The target is a DUF1844 domain-containing protein from an Acidobacteriota bacterium.

Target sequence: MDTQDQNGISFASFVLSLATTTAVHFGDIPDPNTGKRGEPDLAAAGHIIELIAMLQEKTRGNLSSPEEKLLDDLLYELRLRFVQAQQGDRRIVEP

Starting nanobody, numbered sequentially along the chain: QVQLVESGGGLVQAGGSLRLSCAASGIIVVFSDVAWYRQDPGKQRALVARIRNDLTTDYDDSVKGRFTISRDNAKNTVHLQMNSLKPEDTAVYYCNARRAYSDDEYWGQGTQVTVSS

Structure prediction before any mutation:
Amino acid sequence: MDTQDQNGISFASFVLSLATTTAVHFGDIPDPNTGKRGEPDLAAAGHIIELIAMLQEKTRGNLSSPEEKLLDDLLYELRLRFVQAQQGDRRIVEP
Amino acid sequence: QVQLVESGGGLVQAGGSLRLSCAASGIIVVFSDVAWYRQDPGKQRALVARIRNDLTTDYDDSVKGRFTISRDNAKNTVHLQMNSLKPEDTAVYYCNARRAYSDDEYWGQGTQVTVSS
């Protein structure tokens, strides 16, 4: 396993980039191509969550402990956000 | 469990620069508001800079134009670029993260910044 980033790509950075894409699909952050937040696309977000879950299964036994923890944390956060998005939950107002 | 680990602090001469980093685990920064606070001895922590999950930012007036907060989603990390440092910037700097869609809030252990004249 490569612990050093050679081309700006690591397993962690790859899966975090997928998570960023789900945030775009949730409408939580601006789409980098348009510069605007779009309407939520939960089908697209759900597909990426499924891809990350598939990656977790296919990499079982081949990840470092930090990589395993990252996938667990990421899927937990994404699934929680998905449920909140299905319910129409609003962003918590900042102090 | 959530951890926020600050790094990049240290001793620097006035007019110099430092780059603070807040590496997060157990919380995903793209779904969070992340902020830097400072604490002077005997005082409460004060907001320095915040980046919200949607990338909008806030800065304390004393650091506008000198400090820049940014987020690296692929590294689950938030940075504070501190330029044109002054002795009055000397403090312990803390990373704070709050999930954007809940009331969960977390703090790092802090990193010392010391600016000598």
């Amino acid at each position: 396993m490569d612990t050093q980033d050679q081309n700006g790509i690591s397993f962690a950075s790859f899966v975090l980039s997928l998570a960023t894409t789900t945030a775009v699909h949730f409408g939580d952050i601006p789409d980098p191509n348009t510069g605007k937040r779009g309407e939520p696309d939960l089908a697209a977000a759900g597909h990426i969550i499924e891809l990350i879950a598939m990656l977790q299964e296919k990499t079982r036994g081949n990840l470092s402990s930090p990589e395993e923890k990252l996938l667990d944390d990421l899927l937990y956060e994404l699934r929680l956000r998905f449920v909140q998005a299905q319910q129409g939950d609003r962003r918590i107002v900042e102090p | 469990q959530v951890q926020l680990v600050e790094s990049g602090g240290g001793l620097v001469q006035a007019g110099g620069s430092l780059r603070l980093s807040c590496a997060a685990s157990g919380i995903i920064v793209v779904f969070s508001d992340v902020a830097w606070y400072r604490q002077d001895p005997g005082k409460q922590r004060a907001l320095v800079a915040r980046i919200r999950n949607d990338l909008t930012t806030d800065y304390d007036d004393s650091v506008k134009g000198r400090f820049t907060i940014s987020r690296d989603n692929a590294k689950n990390t938030v940075h504070l670029q501190m330029n044109s440092l002054k002795p009055e910037d000397t403090a312990v700097y803390y990373c704070n993260a709050r999930r954007a869609y809940s009331d969960d809030e977390y703090w790092g252990q802090g990193t010392q910044v010391t600016v000598s004249s």

All structures and binding effects here come from computation rather than measurement.

## Variant 1: F31K, D33G, D54T

The starting nanobody is the first reference. Its CDR1 residue Phe31 rests against the target's Ala23, Phe26, Leu78 and Arg81, while its Asp33 and Asp54 form salt bridges with the target's Arg91 and Arg37. Under F31K, D33G and D54T, the interface is predicted to become much weaker. No reliable complex emerges. Putting a charge in a largely hydrophobic site and removing two acids could each do harm.

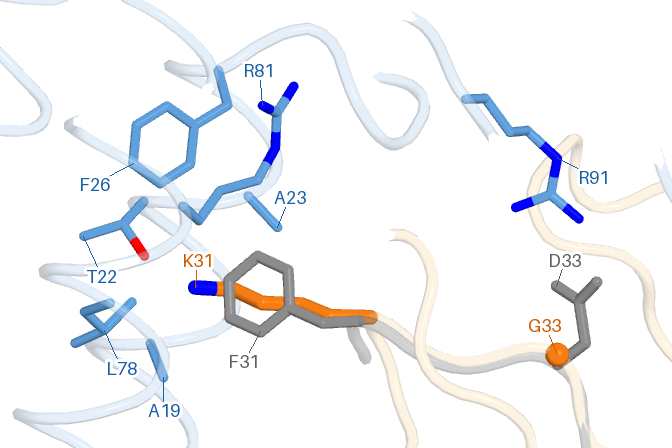
F31K and D33G, overlaid on the reference pose near the target's Phe26, Leu78 and Arg91, with old side chains gray, new ones orange and target residues blue. In every panel, a dashed line is a polar contact in that particular model; the text follows the consensus of the predictions, so the two can differ.

## Variant 2: I27V, R99K, D103F

The binder's Ile27 grazes the target's Glu77, its Arg99 forms a salt bridge with that glutamate, and its Asp103 brushes the target's Ile92. The binder bearing I27V, R99K and D103F falls far short of the reference in prediction. Its placement is uncertain. Lysine keeps the charge but may not replace arginine's broad guanidinium group, though any of the three could be responsible.

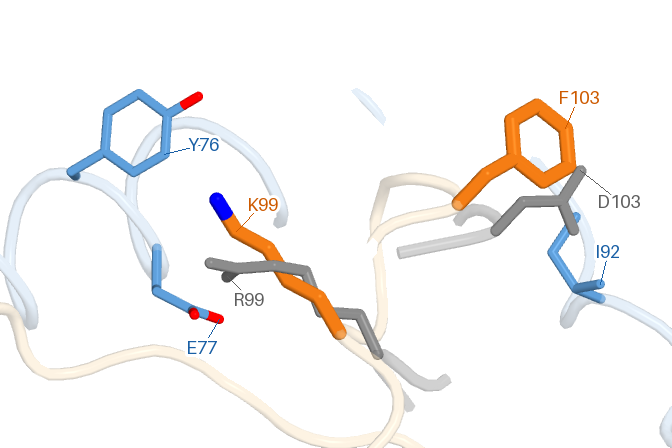
D103F and R99K, overlaid on the reference pose near the target's Glu77 and Ile92.

## Variant 3: I28M, F31W, S102A

The binder's Ile28 lies against the target's Leu16, Leu74 and Glu77, Phe31 fills its hydrophobic site, and Ser102 skims the target's Ile92. With I28M, F31W and S102A, predicted affinity is far lower than the reference's. No dependable pose results. Tryptophan may be too bulky here, but its effect is not isolated.

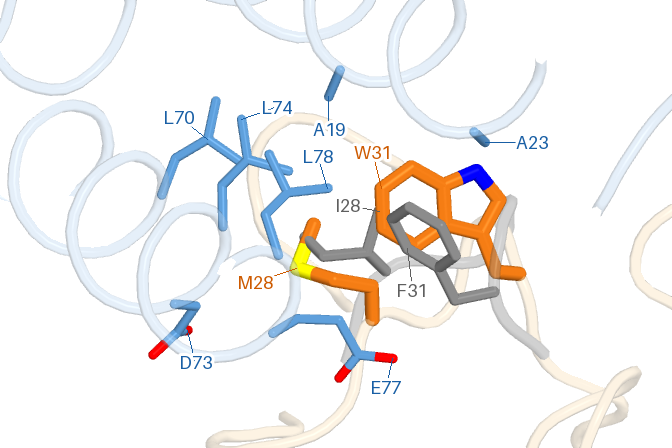
F31W and I28M near the target's Ala23, Leu74 and Leu78.

## Variant 4: G26I

Gly26 in CDR1 hydrogen-bonds through its backbone to the target's Asp73. Under G26I, the modelled interface weakens sharply, and the binder has no convincing position. Glycine permits backbone angles that branched isoleucine disfavors, so the loop may depend on that freedom.

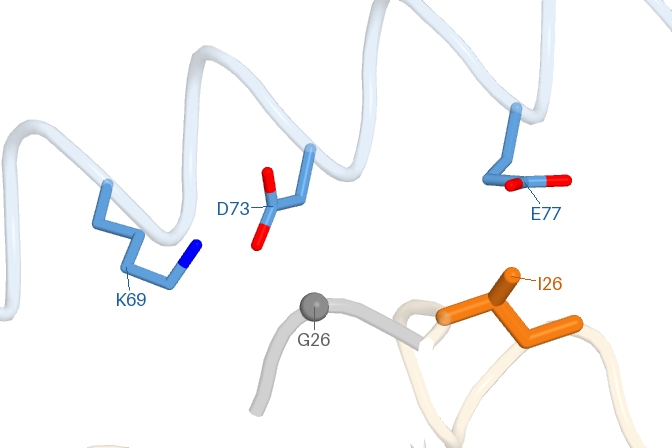
G26I near the target's Lys69, Asp73 and Glu77.

## Variant 5: D54S, A100S, Y101R

The binder's Asp54 pairs with the target's Arg37, and its Ala100 makes a backbone-to-backbone hydrogen bond with the target's Ile92. Tyr101 in CDR3 hydrogen-bonds to the target's Asp28 and nestles among target arginines 81, 90 and 91. The binder bearing D54S, A100S and Y101R is predicted to underperform the reference badly. Its docking is unresolved. Charge repulsion at position 101 is one of several possible causes.

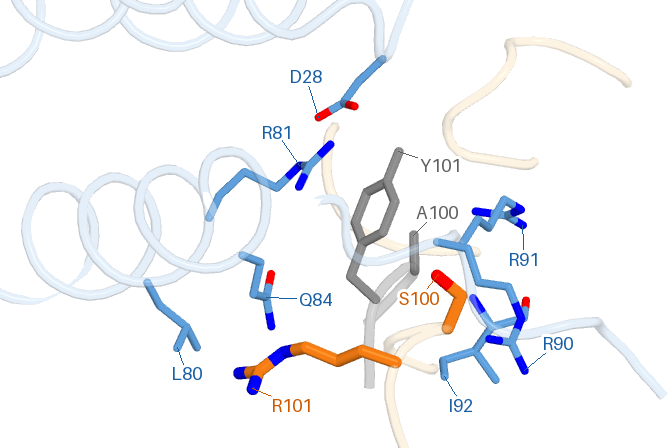
Y101R and A100S, overlaid on the reference pose near the target's Asp28, Arg81 and Ile92.

## Variant 6: A100R

This substitution changes only CDR3's Ala100, the backbone partner of the target's Ile92. The A100R variant's computed affinity is lower than the reference's. Arg100 makes no lasting contact, so the backbone bond is gone, and the binder's Asp33 loses its salt bridge with the target's Arg91. A long, positive side chain probably displaces this basic target loop.

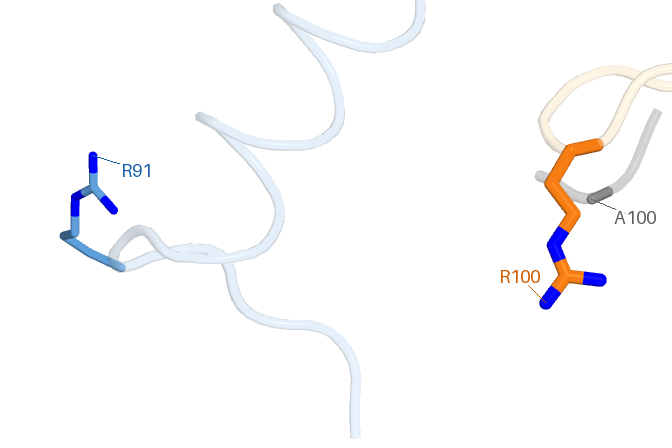
A100R near the target's Arg91.

## Variant 7: F31I

The binder's Phe31 spans the target's Ala23, Phe26, Leu78 and Arg81. Under F31I, the interface is expected to become much weaker. No trustworthy pose remains. Since isoleucine is also hydrophobic, the site appears to need the reach and flat shape of the phenyl ring.

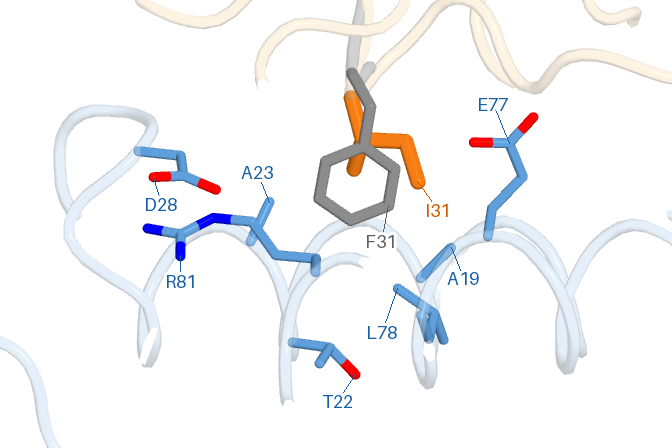
F31I near the target's Ala23, Leu78 and Arg81.

## Variant 8: I27W

Ile27 in CDR1 makes only glancing contact with the target's Glu77. The binder bearing I27W does far worse than the reference in prediction and cannot be placed reliably. So slight a contact does not explain this; Ile27 may instead help shape the loop.

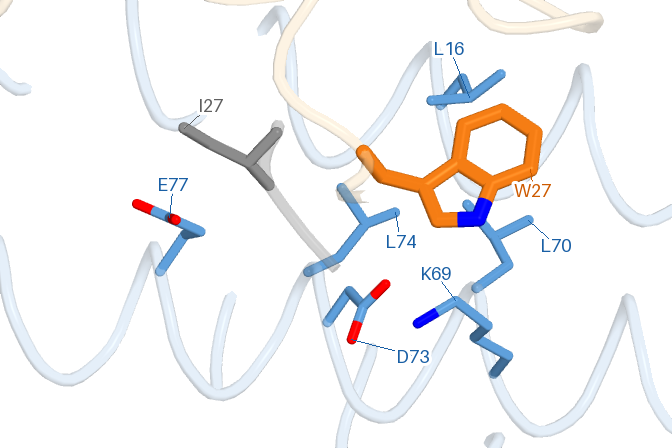
I27W near the target's Leu70, Asp73 and Glu77.

## Variant 9: R52L, L55G, D103P

Arg52 in CDR2 forms a salt bridge with the target's Glu94 but also sits close to the target's like-charged Arg91. The binder's Leu55 has no stable contact, and its Asp103 just reaches the target's Ile92. With R52L, L55G and D103P, predicted affinity is higher, and this variant becomes the reference.

Leu52 gives up the salt bridge and only brushes the target's Arg91, while Gly55 stays clear of the target. Pro103 settles against the target's Ile92, and the binder's Phe31 adds contact with the target's Glu77. Relief of repulsion or a stiffer CDR3 could explain the gain, but no single substitution can take the credit.

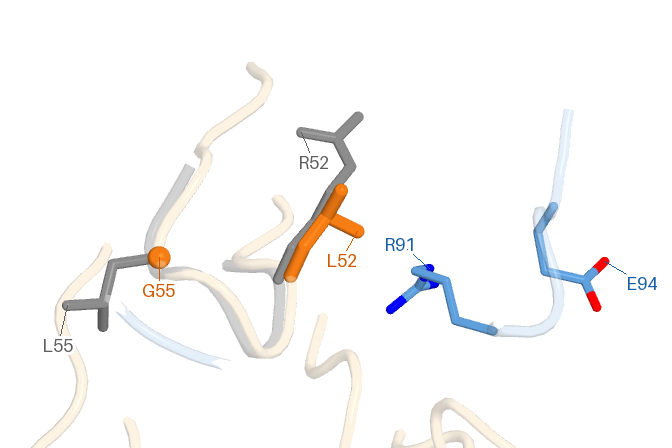
R52L and L55G near the target's Arg91 and Glu94.

## Variant 10: I28F

Ile28 in CDR1 touches the target's Leu16, Leu74 and Glu77, with a backbone hydrogen bond to the last. Under I28F, the interface is predicted to become stronger, and the substitution is carried into the new reference.

Phe28 loses that hydrogen bond but keeps all three neighbors and extends to the target's Leu70 and Asp73. Elsewhere, the binder's Ser102 gains a hydrogen bond to the target's Gln84. The larger ring probably covers this leucine-rich helical surface more completely.

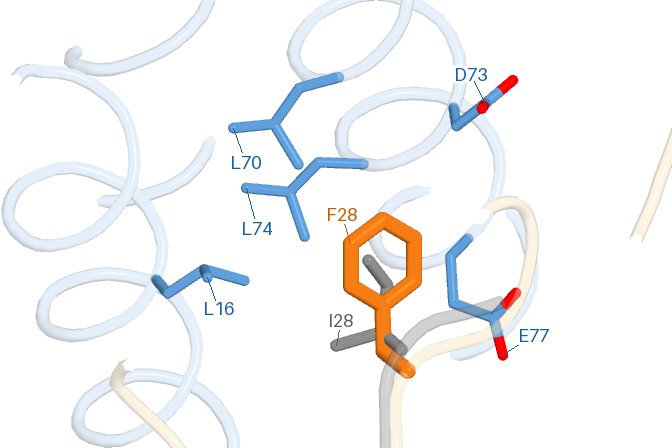
I28F near the target's Leu16, Leu70 and Leu74.

## Variant 11: F28I, L52T, Y101R

The binder's Phe28 covers the leucine patch, and its Leu52 grazes the target's Arg91. Its Tyr101 lies among the target's arginines, bonding to target Asp28 and, through its backbone, Gln84. The binder bearing F28I, L52T and Y101R is predicted to trail the reference by a wide margin.

Ile28 no longer reaches the target's Leu70 or Asp73, and Thr52 has no steady partner. Arg101 gains a salt bridge with the target's Asp28 but sits beside the target's positive Arg81, and the binder's Asp33 loses its salt bridge. Undoing I28F probably contributes, and the new ion pair does not make up for the losses.

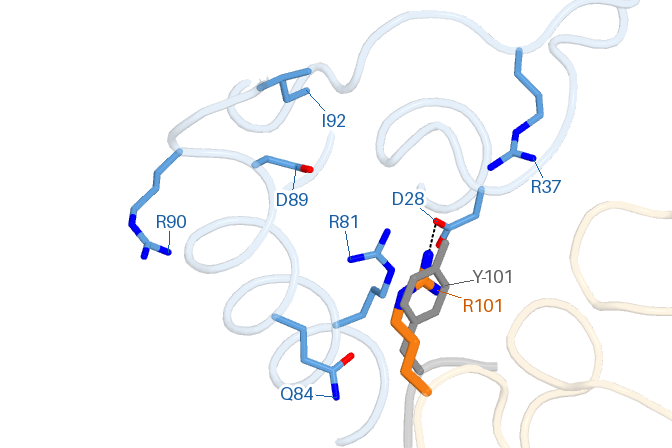
Y101R near the target's Asp28, Arg81 and Gln84.

## Variant 12: L52F

Leu52 in CDR2 has only a faint contact with the target's Arg91. The L52F variant's modelled affinity is about the same as the reference's, so leucine stays. Phe52 leans on the target's Pro95, and the binder's Arg98 gains contact with the target's Val93 but approaches the like-charged Arg91. These changes may offset each other, or this position may simply contribute little.

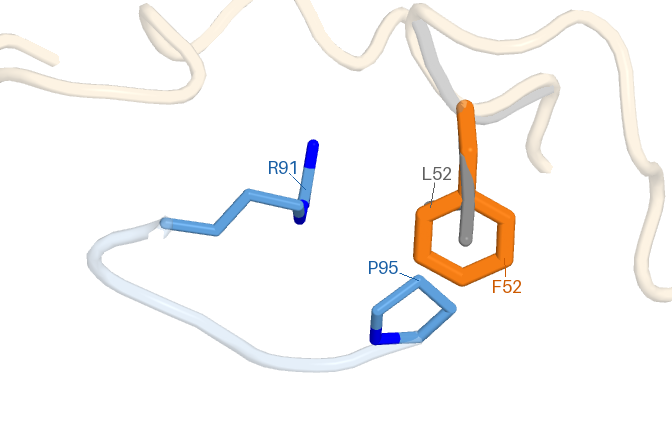
L52F near the target's Arg91 and Pro95.

## Variant 13: Y101L

The binder's Tyr101 combines hydrogen bonds to the target's Asp28 and Gln84 with close contact to three target arginines. Under Y101L, the computed interface becomes much weaker. Leu101 only skims the target's Arg81, Gln84, Asp89 and Arg90. Both hydrogen bonds disappear, as does the backbone bond from the binder's Ala100. The site likely needs a ring to lie against arginines and a hydroxyl to meet the aspartate.

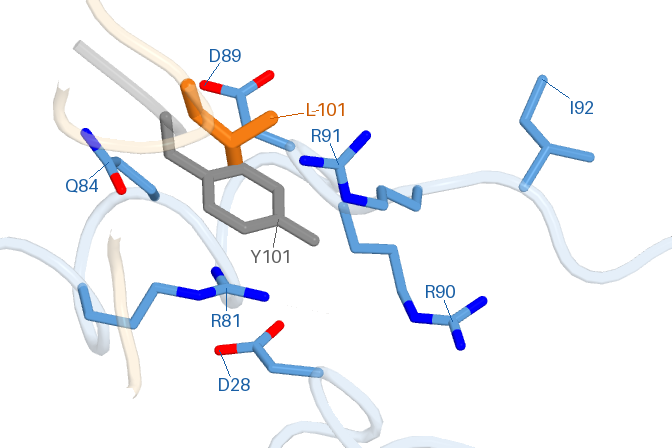
Y101L near the target's Asp28, Arg81 and Arg90.

## Variant 14: R99Y

Arg99 in CDR3 lies along the target's Glu77 and forms a salt bridge with it. The binder bearing R99Y is predicted to perform far below the reference. Tyr99 still touches the glutamate but cannot pair with its charge, and the binder's Gln1 and Ser102 lose hydrogen bonds. The salt bridge probably matters, although variant 2 leaves it doubtful that any positive residue would do.

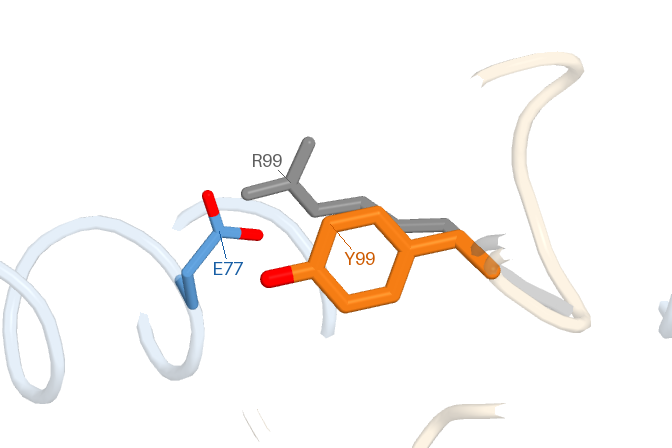
R99Y near the target's Glu77.

## Variant 15: F28I, A100P, Y101R

The binder's Phe28 covers the leucine patch, while its Ala100 and Tyr101 hold the target loop around Arg90 to Ile92. With F28I, A100P and Y101R, expected affinity is far lower than the reference's.

Ile28 again covers less surface. Pro100 touches the target's Arg91 but loses the backbone bond, perhaps because proline has no amide hydrogen. Arg101 sits near the target's Arg81, this time without a salt bridge. All three may contribute.

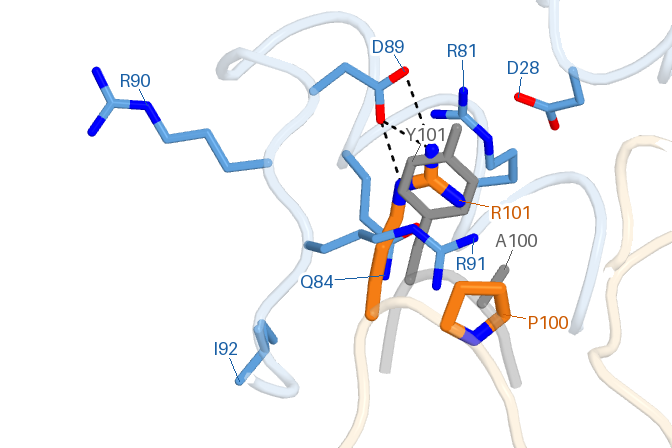
Y101R and A100P near the target's Arg81, Arg91 and Ile92.

## Variant 16: F31T, Y101K, S102R

The binder's Phe31 and Tyr101 both contact the target's Arg81, and its Ser102 hydrogen-bonds to the target's Gln84. Under F31T, Y101K and S102R, the interface is predicted to weaken greatly. No credible complex forms in the model, plausibly because two rings are removed while two positive charges arrive at an already basic surface.

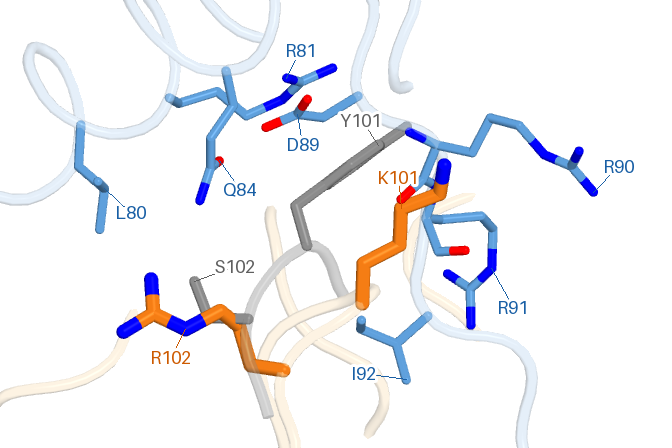
Y101K and S102R, overlaid on the reference pose near the target's Arg81, Gln84 and Arg90.

## Variant 17: A100G, Y101R, P103G

In CDR3, Ala100 bonds to the backbone of the target's Ile92, Tyr101 occupies the arginine-lined site, and Pro103 now touches Ile92 only lightly. The binder bearing A100G, Y101R and P103G falls well behind the reference in prediction, with no settled pose. Two glycines may loosen the loop, and losing the tyrosine alone was already costly in variant 13.

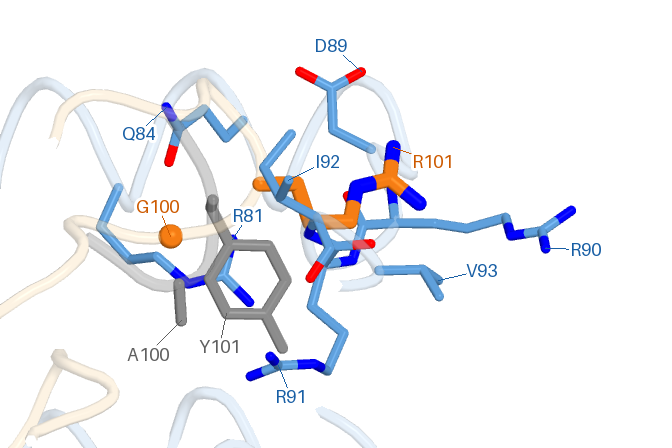
Y101R and A100G, overlaid on the reference pose near the target's Arg81, Arg91 and Ile92.

## What the target favors

The best design is variant 10, carrying I28F, R52L, L55G and D103P. It is predicted to bind far better than the starting nanobody, with a confidently modelled interface.

Final sequence: QVQLVESGGGLVQAGGSLRLSCAASGIFVVFSDVAWYRQDPGKQRALVARILNDGTTDYDDSVKGRFTISRDNAKNTVHLQMNSLKPEDTAVYYCNARRAYSPDEYWGQGTQVTVSS

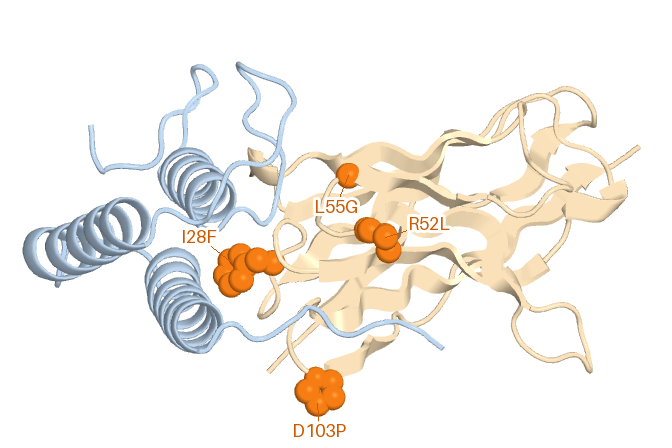
The whole final complex, with the target pale blue, the binder pale orange and side chains that differ from the start as orange spheres.

The predictions favor three aromatic anchors on the binder: Phe28 on the target's leucine patch, Phe31 beside the target's Ala23, Phe26 and Leu78, and Tyr101 between the target's Asp28 and its arginines. An aliphatic residue does worse at each. They also favor Arg99 opposite the target's Glu77, a small Ala100 that preserves the backbone bond to the target's Ile92, and Gly26 and Ile27 left intact.

Around these, the binder's Asp33 and Asp54 pair with the target's Arg91 and Arg37, and its Arg50 and Arg98 with the target's Glu94, though none is tested alone. Binder position 52 accepts leucine or phenylalanine about equally. The predictions argue against removing the anchor rings, adding bulk at binder positions 26 and 27, and placing positive charge at positions 100 to 102, beside the target's arginine-rich loop.